The target is an enoyl-CoA hydratase/carnithine racemase from Sphingomonas.

Target sequence: MIALTLLDDVAIVSIERPDARNALPTGAWRALAASLQTLPTRARALLLRSAVPGVFCAGADLADLARLVEDVDARTEFRRALEDAVGALAALPIPTVAAVEGGCFGAGVALALGCDLIVATPAARFGIPPARLGIGYPAGDVARLARRIGRAQAARLLFTAGSIDSAEALRIGLVDMIGDAAKLIDEIVRNDETALWLLKRTLDDPLDESLDQAFEGSFGNPRFAAGVAHYRDKA

Starting nanobody, numbered sequentially: EVQLVESGGGLVQPGRSLTLSCAASGFTIRLNDMGWYRQAPGKQRELVAAIIHTLATYADSVKGRFTISRDNAKNSIYLQMNSLRPEDTALYYCAAKIRVTKSKYWGQGTQVTVSS

Structure prediction before any mutation:
């Protein structure tokens, strides 16, 4: 269902459940969270993708959701499993990119929003339909959505329960670019790893009192001295 | 679950050195924020040193004298304290901020006393 592999220095998380359009049951969300806790030390970035053509993730598994009608304990396990998976992804200290080349719905959008960047193909579609079923969307995921695209466009997606294409997703800021996620990853990993960790840490918690000292200390990186010497030699 | 166990404190004379250790369990230090804090009697707890990946940062009062390091294989961080001064006398805490939960955890602390 979900596999984490390392290719070069990139952790690749692949979703492969073709019979269900990559819809994920509670157990798969839990397994993803566990895998991210044991992320390989060599991983310098993470790519989240689908192994199923035309589909990114249809959301939570329908048979699993049907259990929640009468099983109150299953509701808590589902909420925690989803929260833990998306939260673990969002909390990674390395850059993360979601490659969306098809349908991305419900919890699939929450999963993609766990990444720093979303790169889509023209075929991608997005929607958050829980209001159509009379249910909510996890509060942390609503907050993450609104932070990405602003409250008004988040409200539009949540209240209409409708779908949008990749062009509209780009226009409102849900998708960051239409293009090749692998090329974006290559651009990212060419940069200094410690600098990337510091930059992401700063994006995640800009009011942390240690960051001024960390910025100052980063000028001690030998890569900076080498870079300055190179410019001076060319002048 | 999450535990931070400091060791290595003690009574030393000015100008001497000590090494503090912090063994972490219940989480992986590599994926989380780690640092040393200290609290002198009657004062607020203050950041002494922190480490982000390989980048070490220090309070101005300890720069050049203290060195933070990390051993991911032993899941431990260290504080090498050289040229100790009486004003370094404090209870020293290992701290972790778990990125997933954003919760901050503290060790019990280890006392460092610098006195003639």
């Amino acid at each position: 269902m979900i596999a984490l592999t390392l290719l070069d220095d990139v952790a690749i998380v692949s979703i492969e459940r073709p019979d269900a359009r990559n819809a994920l049951p509670t157990g798969a969300w839990r397994a993803l969270a566990a895998s991210l806790q044991t992320l390989p030390t060599r991983a310098r970035a993470l790519l989240l993708r689908s192994a199923v053509p035309g589909v990114f993730c249809a959301g939570a598994d329908l048979a699993d959701l049907a259990r929640l009608v009468e099983d109150v304990d299953a509701r808590t396990e589902f909420r925690r499993a989803l929260e833990d998976a998306v939260g673990a992804l969002a909390a990674l200290p390395i850059p993360t990119v979601a490659a969306v080349e098809g349908g991305c719905f419900g919890a699939g959008v929450a999963l993609a929003l766990g990444c720093d960047l979303i790169v889509a193909t023209p075929a991608a579609r997005f929607g958050i339909p829980p209001a159509r079923l009379g249910i909510g969307y996890p509060a942390g995921d609503v907050a993450r959505l609104a932070r990405r695209i602003g409250r008004a466009q988040a409200a539009r997606l949540l209240f209409t329960a409708g779908s949008i294409d990749s062009a509209e997703a780009l226009r409102i800021g849900l998708v960051d670019m239409i293009g090749d996620a692998a090329k974006l990853i290559d651009e990212i990993v060419r940069n200094d790893e410690t600098a990337l960790w510091l930059l992401k840490r700063t994006l995640d918690d800009p009011l942390d009192e240690s960051l001024d000292q960390a910025f100052e200390g980063s000028f001690g990186n030998p890569r900076f001295a080498a870079g300055v010497a190179h410019y001076r030699d060319k002048a | 679950e999450v535990q931070l166990v400091e060791s290595g404190g003690g009574l030393v004379q000015p100008g001497r050195s000590l090494t503090l250790s912090c063994a972490a369990s219940g989480f992986t230090i590599r994926l989380n924020d780690m640092g040393w804090y200290r609290q002198a009697p009657g004062k607020q707890r203050e950041l002494v040193a922190a480490i982000i990946h390989t980048l070490a940062t220090y309070a101005d009062s300890v720069k050049g004298r203290f060195t933070i390091s990390r051993d991911n294989a032993k899941n431990s961080i260290y504080l090498q304290m050289n040229s100790l001064r009486p004003e370094d006398t404090a209870l020293y805490y290992c701290a972790a901020k778990i990125r997933v939960t954003k919760s901050k955890y503290w060790g019990q602390g280890t006392q460092v006393t610098v006195s003639s």

All structures and binding changes here are computed by a model, not measured.

Q: What does L55Q do in the binder's CDR2?

A: Predicted binding is weaker than for the starting design, which remains the incumbent. L55 lies against target A214, G217 and S218, small helical residues that probably suit a nonpolar partner better than an amide. The model cannot place the variant reliably, so its contacts are unknown.

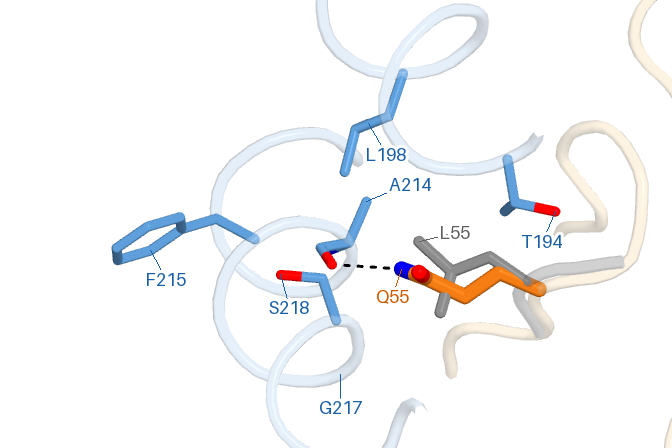
L55Q is shown near target A214, G217 and S218, with the old side chain gray, the new one orange and the target's residues blue. These views use one predicted model apiece and draw its polar contacts as dashes; the discussion ignores those that don't recur across predictions.

Q: How does D33E/I52V, spanning CDR1 and CDR2, fare?

A: The pair is expected to reduce affinity greatly. Binder D33 forms a salt bridge with target R201, while I52 meets target W197 and L198. Lengthening the acid or shortening the hydrophobe could spoil the fit, but this trial cannot separate the two.

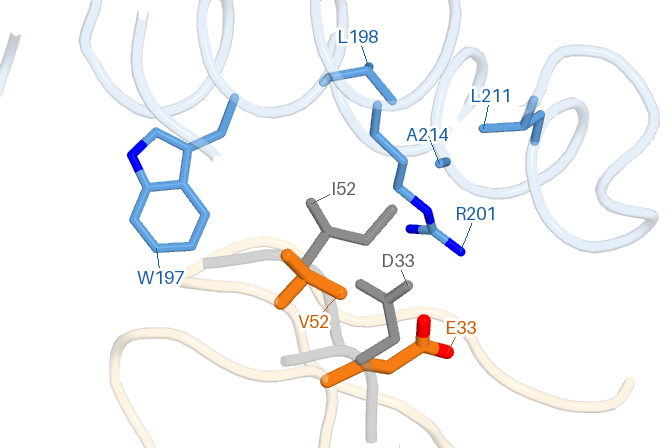
D33E/I52V is shown with target W197, L198 and R201.

Q: What about I52R on its own?

A: This variant is far less likely to bind, by the model. No dependable structure emerges, but a long, charged side chain seems a poor replacement for isoleucine against the target's hydrophobic W197 and L198.

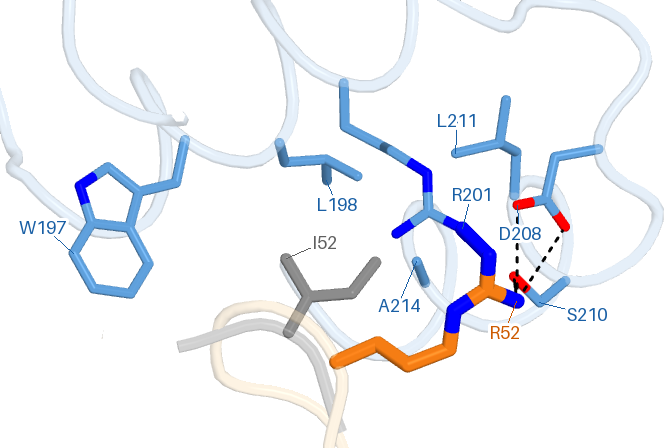
I52R appears beside target W197, L198 and R201.

Q: What follows from T57Q in CDR2?

A: The modelled interface deteriorates. T57 rests on target Q213 and A214, where the longer glutamine may lack room, although its position is unresolved.

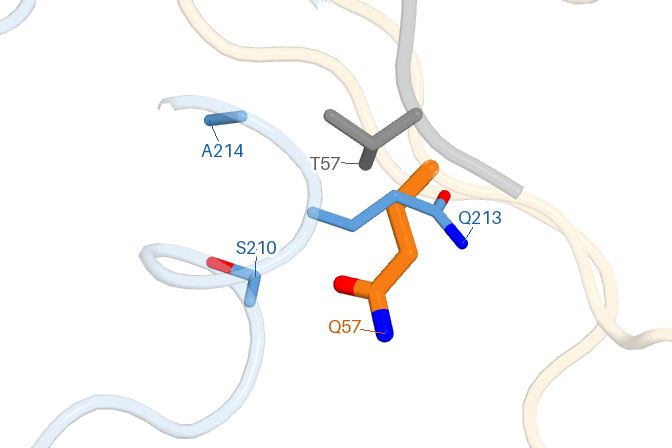
T57Q is drawn with target S210, Q213 and A214.

Q: How does H53K/R99I, in CDR2 and CDR3, compare?

A: It is predicted to destabilize the complex severely. Binder H53 sits against target E193, T194 and W197. Binder R99 hydrogen-bonds to the backbone of target A91 and L92 and pairs with target D204. Isoleucine's side chain can do neither, though either edit could explain the loss.

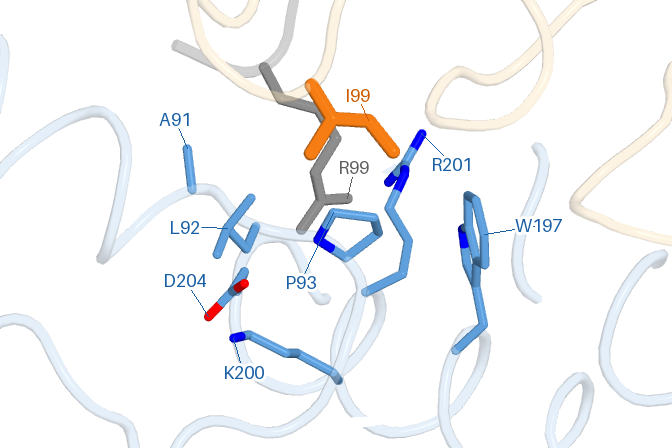
R99I is shown among target A91, L92, P93 and D204.

Q: And the adjacent CDR2 edits H53G/T54R?

A: Predicted binding is much weaker. Glycine removes the ring that meets target W197, and arginine replaces a threonine hydrogen-bonded to target T194. Their separate costs are unknown.

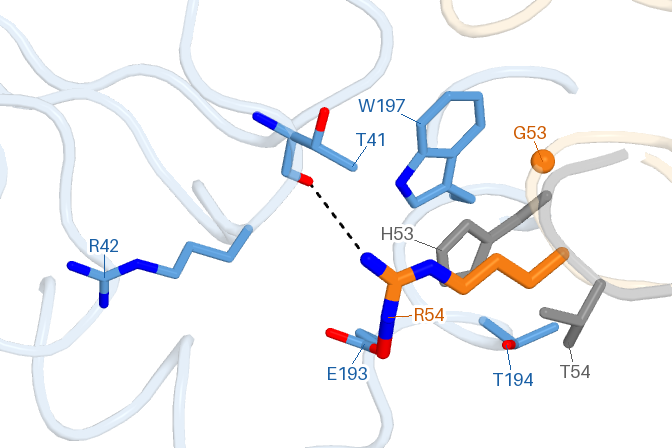
H53G/T54R appears with target E193, T194 and W197.

Q: What is the effect of R30N in CDR1?

A: It is expected to reduce affinity. R30 hydrogen-bonds to the backbone of target L39 and P40 and leans on T41. Asparagine may offer this loop too little reach or surface, but there is no trustworthy structure to check.

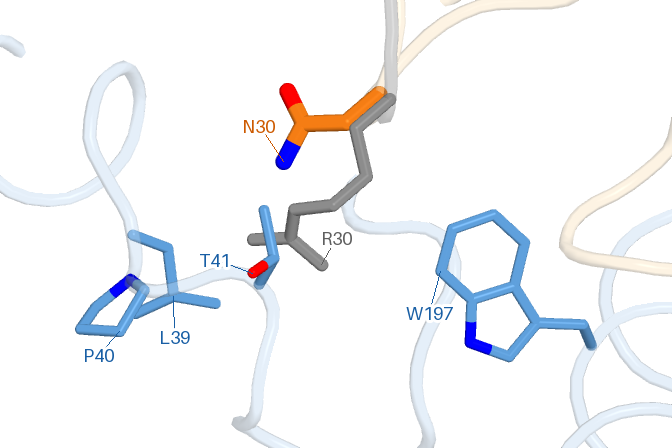
R30N is drawn beside target L39, P40 and T41.

Q: What happens with I52Y in CDR2?

A: The design is less likely to bind, by the model, though the setback is smaller than with arginine. Target W197 and L198 apparently suit isoleucine's compact, nonpolar shape better than a bulky ring.

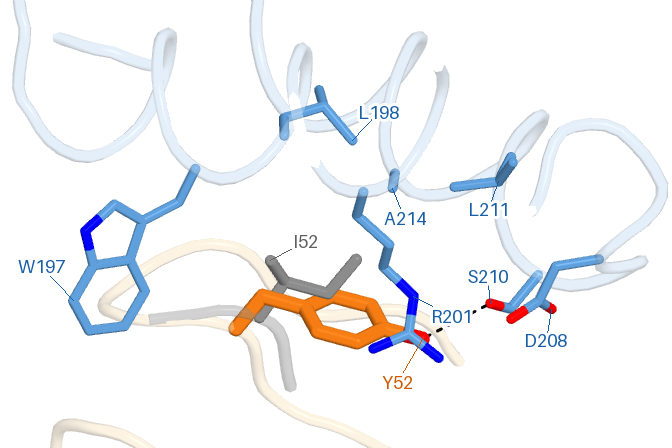
I52Y is shown near target W197, L198 and L211.

Q: How does H53I fare as a single edit?

A: The modelled interface deteriorates sharply, showing that position 53 matters by itself. Histidine's flat, polar ring plausibly serves both target W197 and the polar E193 and T194, a combination isoleucine cannot offer.

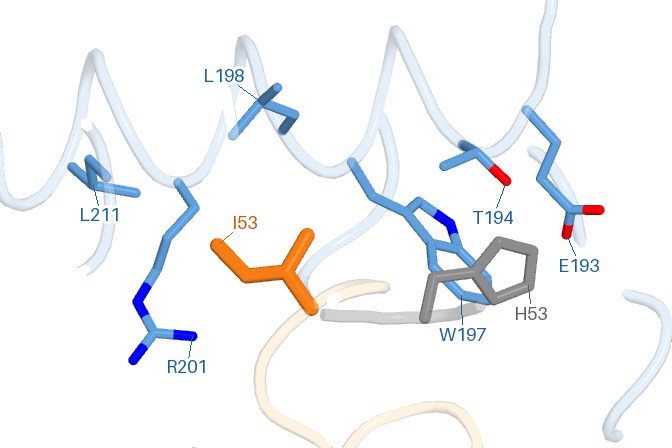
H53I appears among target E193, T194 and W197.

Q: What does R30H/T57S do across CDR1 and CDR2?

A: Predicted binding is stronger, and this variant becomes the incumbent. H30 keeps the contact with target T41 and the backbone hydrogen bond to L39, losing the one to P40. S57 retains target Q213 and trades A214 for S210, while binder N72 now touches target T41. Neither edit can be credited alone.

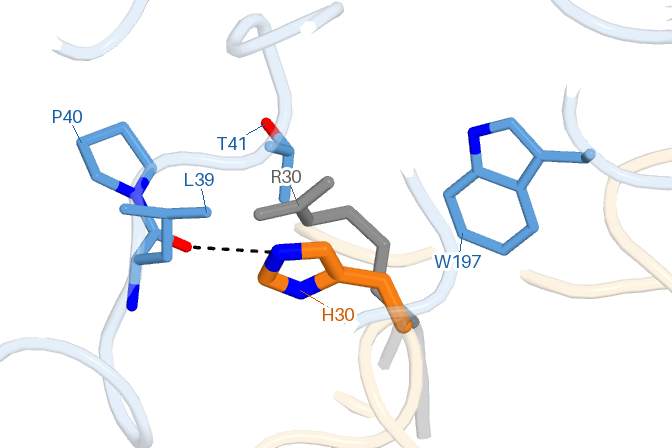
R30H is drawn with target L39, P40 and T41.

Q: What comes of H53T/S57R in CDR2?

A: A large drop in affinity is expected. In the incumbent, H53 hydrogen-bonds to target E193 and T194 and lies against W197, a span threonine may not cover. Arginine may also crowd target S210 and Q213, so the cause is ambiguous.

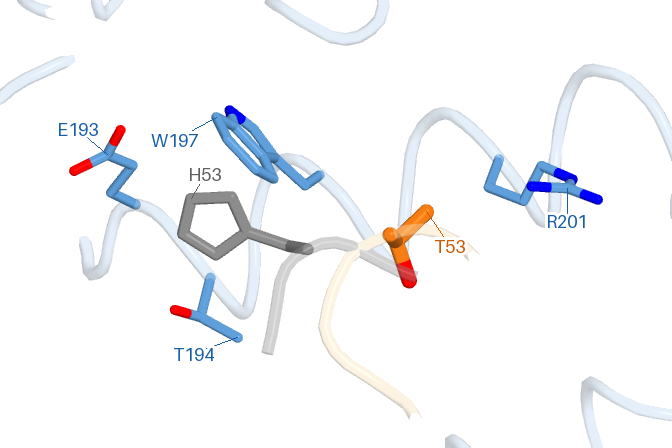
H53T is shown beside target E193, T194 and W197.

Q: And D33G in CDR1?

A: The edit is predicted to destabilize the complex. The salt bridge to target R201 disappears, leaving glycine only grazing that residue. Contacts shift elsewhere too, with binder L31 leaving target Q37, but the missing charge pair is the simplest explanation.

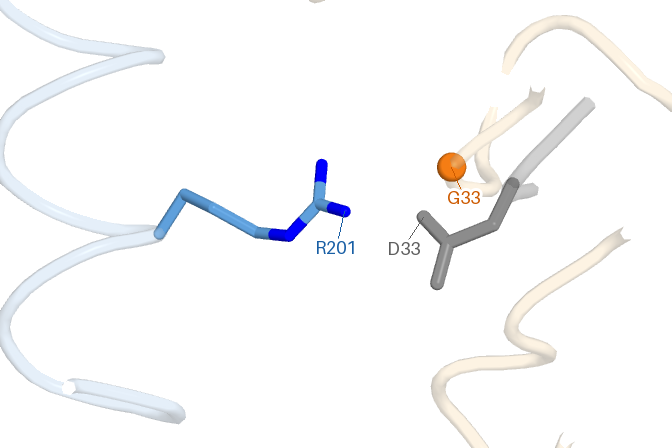
D33G appears opposite target R201.

Q: How does K97Y in CDR3 compare?

A: The modelled interface improves, and the edit is carried forward. K97 pairs with target D205 in the starting design but has no consistent partner in the incumbent. Y97 settles against target R201 and D205, probably helping by supplying a broad surface without a positive charge near the arginine. Other contacts rearrange, with binder L47 gaining target Q213 and binder N72 leaving target T41.

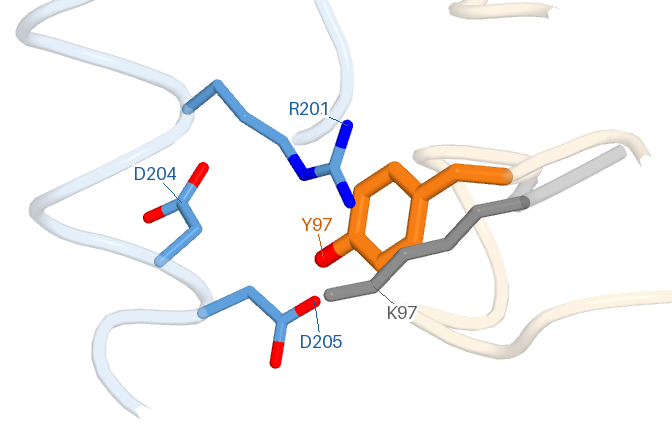
K97Y is shown near target R201, D204 and D205, with the old binder laid onto the new pose.

Q: What about R99Y in the same loop?

A: Predicted binding is weaker. Tyrosine keeps arginine's contacts with target A91, P93 and R201 and even adds a hydrogen bond to W197. However, binder L31 loses target P93, and binder I52 loses target W197. These hydrophobic losses may outweigh the local gain.

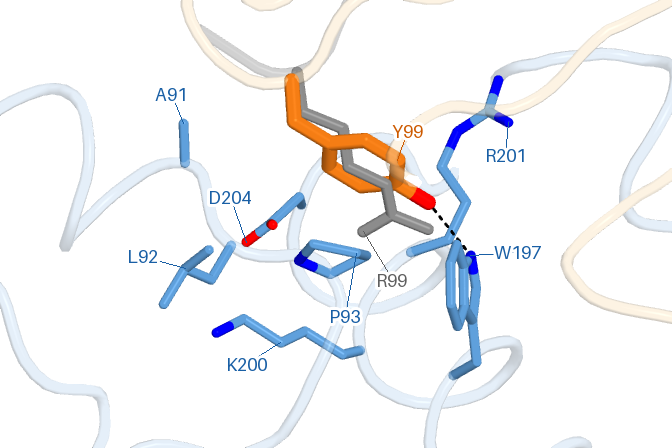
R99Y is drawn among target A91, P93, W197 and R201.

Q: What does V100R do in CDR3?

A: It is expected to enhance affinity and is kept. Valine touches only target A91. Arginine preserves that contact, adds G87 and forms a salt bridge with D84, suggesting that its long stem and charged tip both suit this target helix.

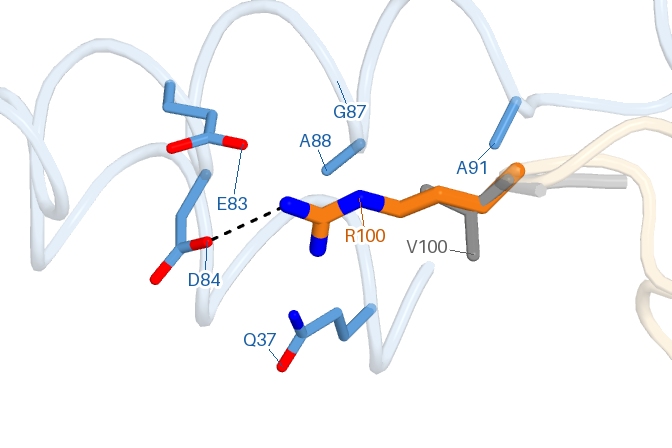
V100R appears with target D84, G87 and A91.

Q: Which design ranks highest overall?

A: The one carrying R30H/T57S/K97Y/V100R. Its predicted binding is far stronger than the starting design's, with moderate confidence in the modelled interface.

Final sequence: EVQLVESGGGLVQPGRSLTLSCAASGFTIHLNDMGWYRQAPGKQRELVAAIIHTLASYADSVKGRFTISRDNAKNSIYLQMNSLRPEDTALYYCAAYIRRTKSKYWGQGTQVTVSS

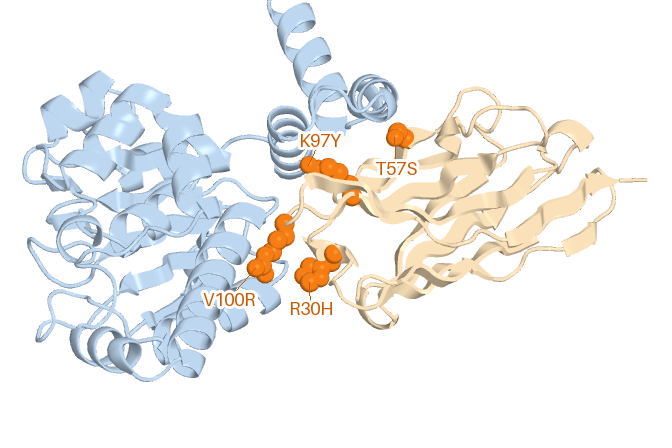
The whole final complex shows the target in pale blue, the binder in pale orange and the side chains that differ from the start as orange spheres.

Q: What does this target want from a binder?

A: The predictions favor a closely fitted CDR2: compact, hydrophobic I52 on target W197 and L198, the polar ring of H53 on target E193, T194 and W197, and nonpolar L55 against target A214 and G217. Binder T54 adds a hydrogen bond, and position 57 seems best kept small.

Around that core, they favor aspartate at binder position 33 and tyrosine at 97 facing target R201, arginine at 99 over target A91 and P93, and arginine at 100 reaching target D84. Histidine or arginine at 30 engages the target loop around T41.

They argue against replacing binder H53, putting charge or bulk at 52, using glutamine at 55 or 57 or asparagine at 30, and removing the acid at 33. They also disfavor tyrosine at 99, whose extra hydrogen bond comes with lost hydrophobic contacts elsewhere.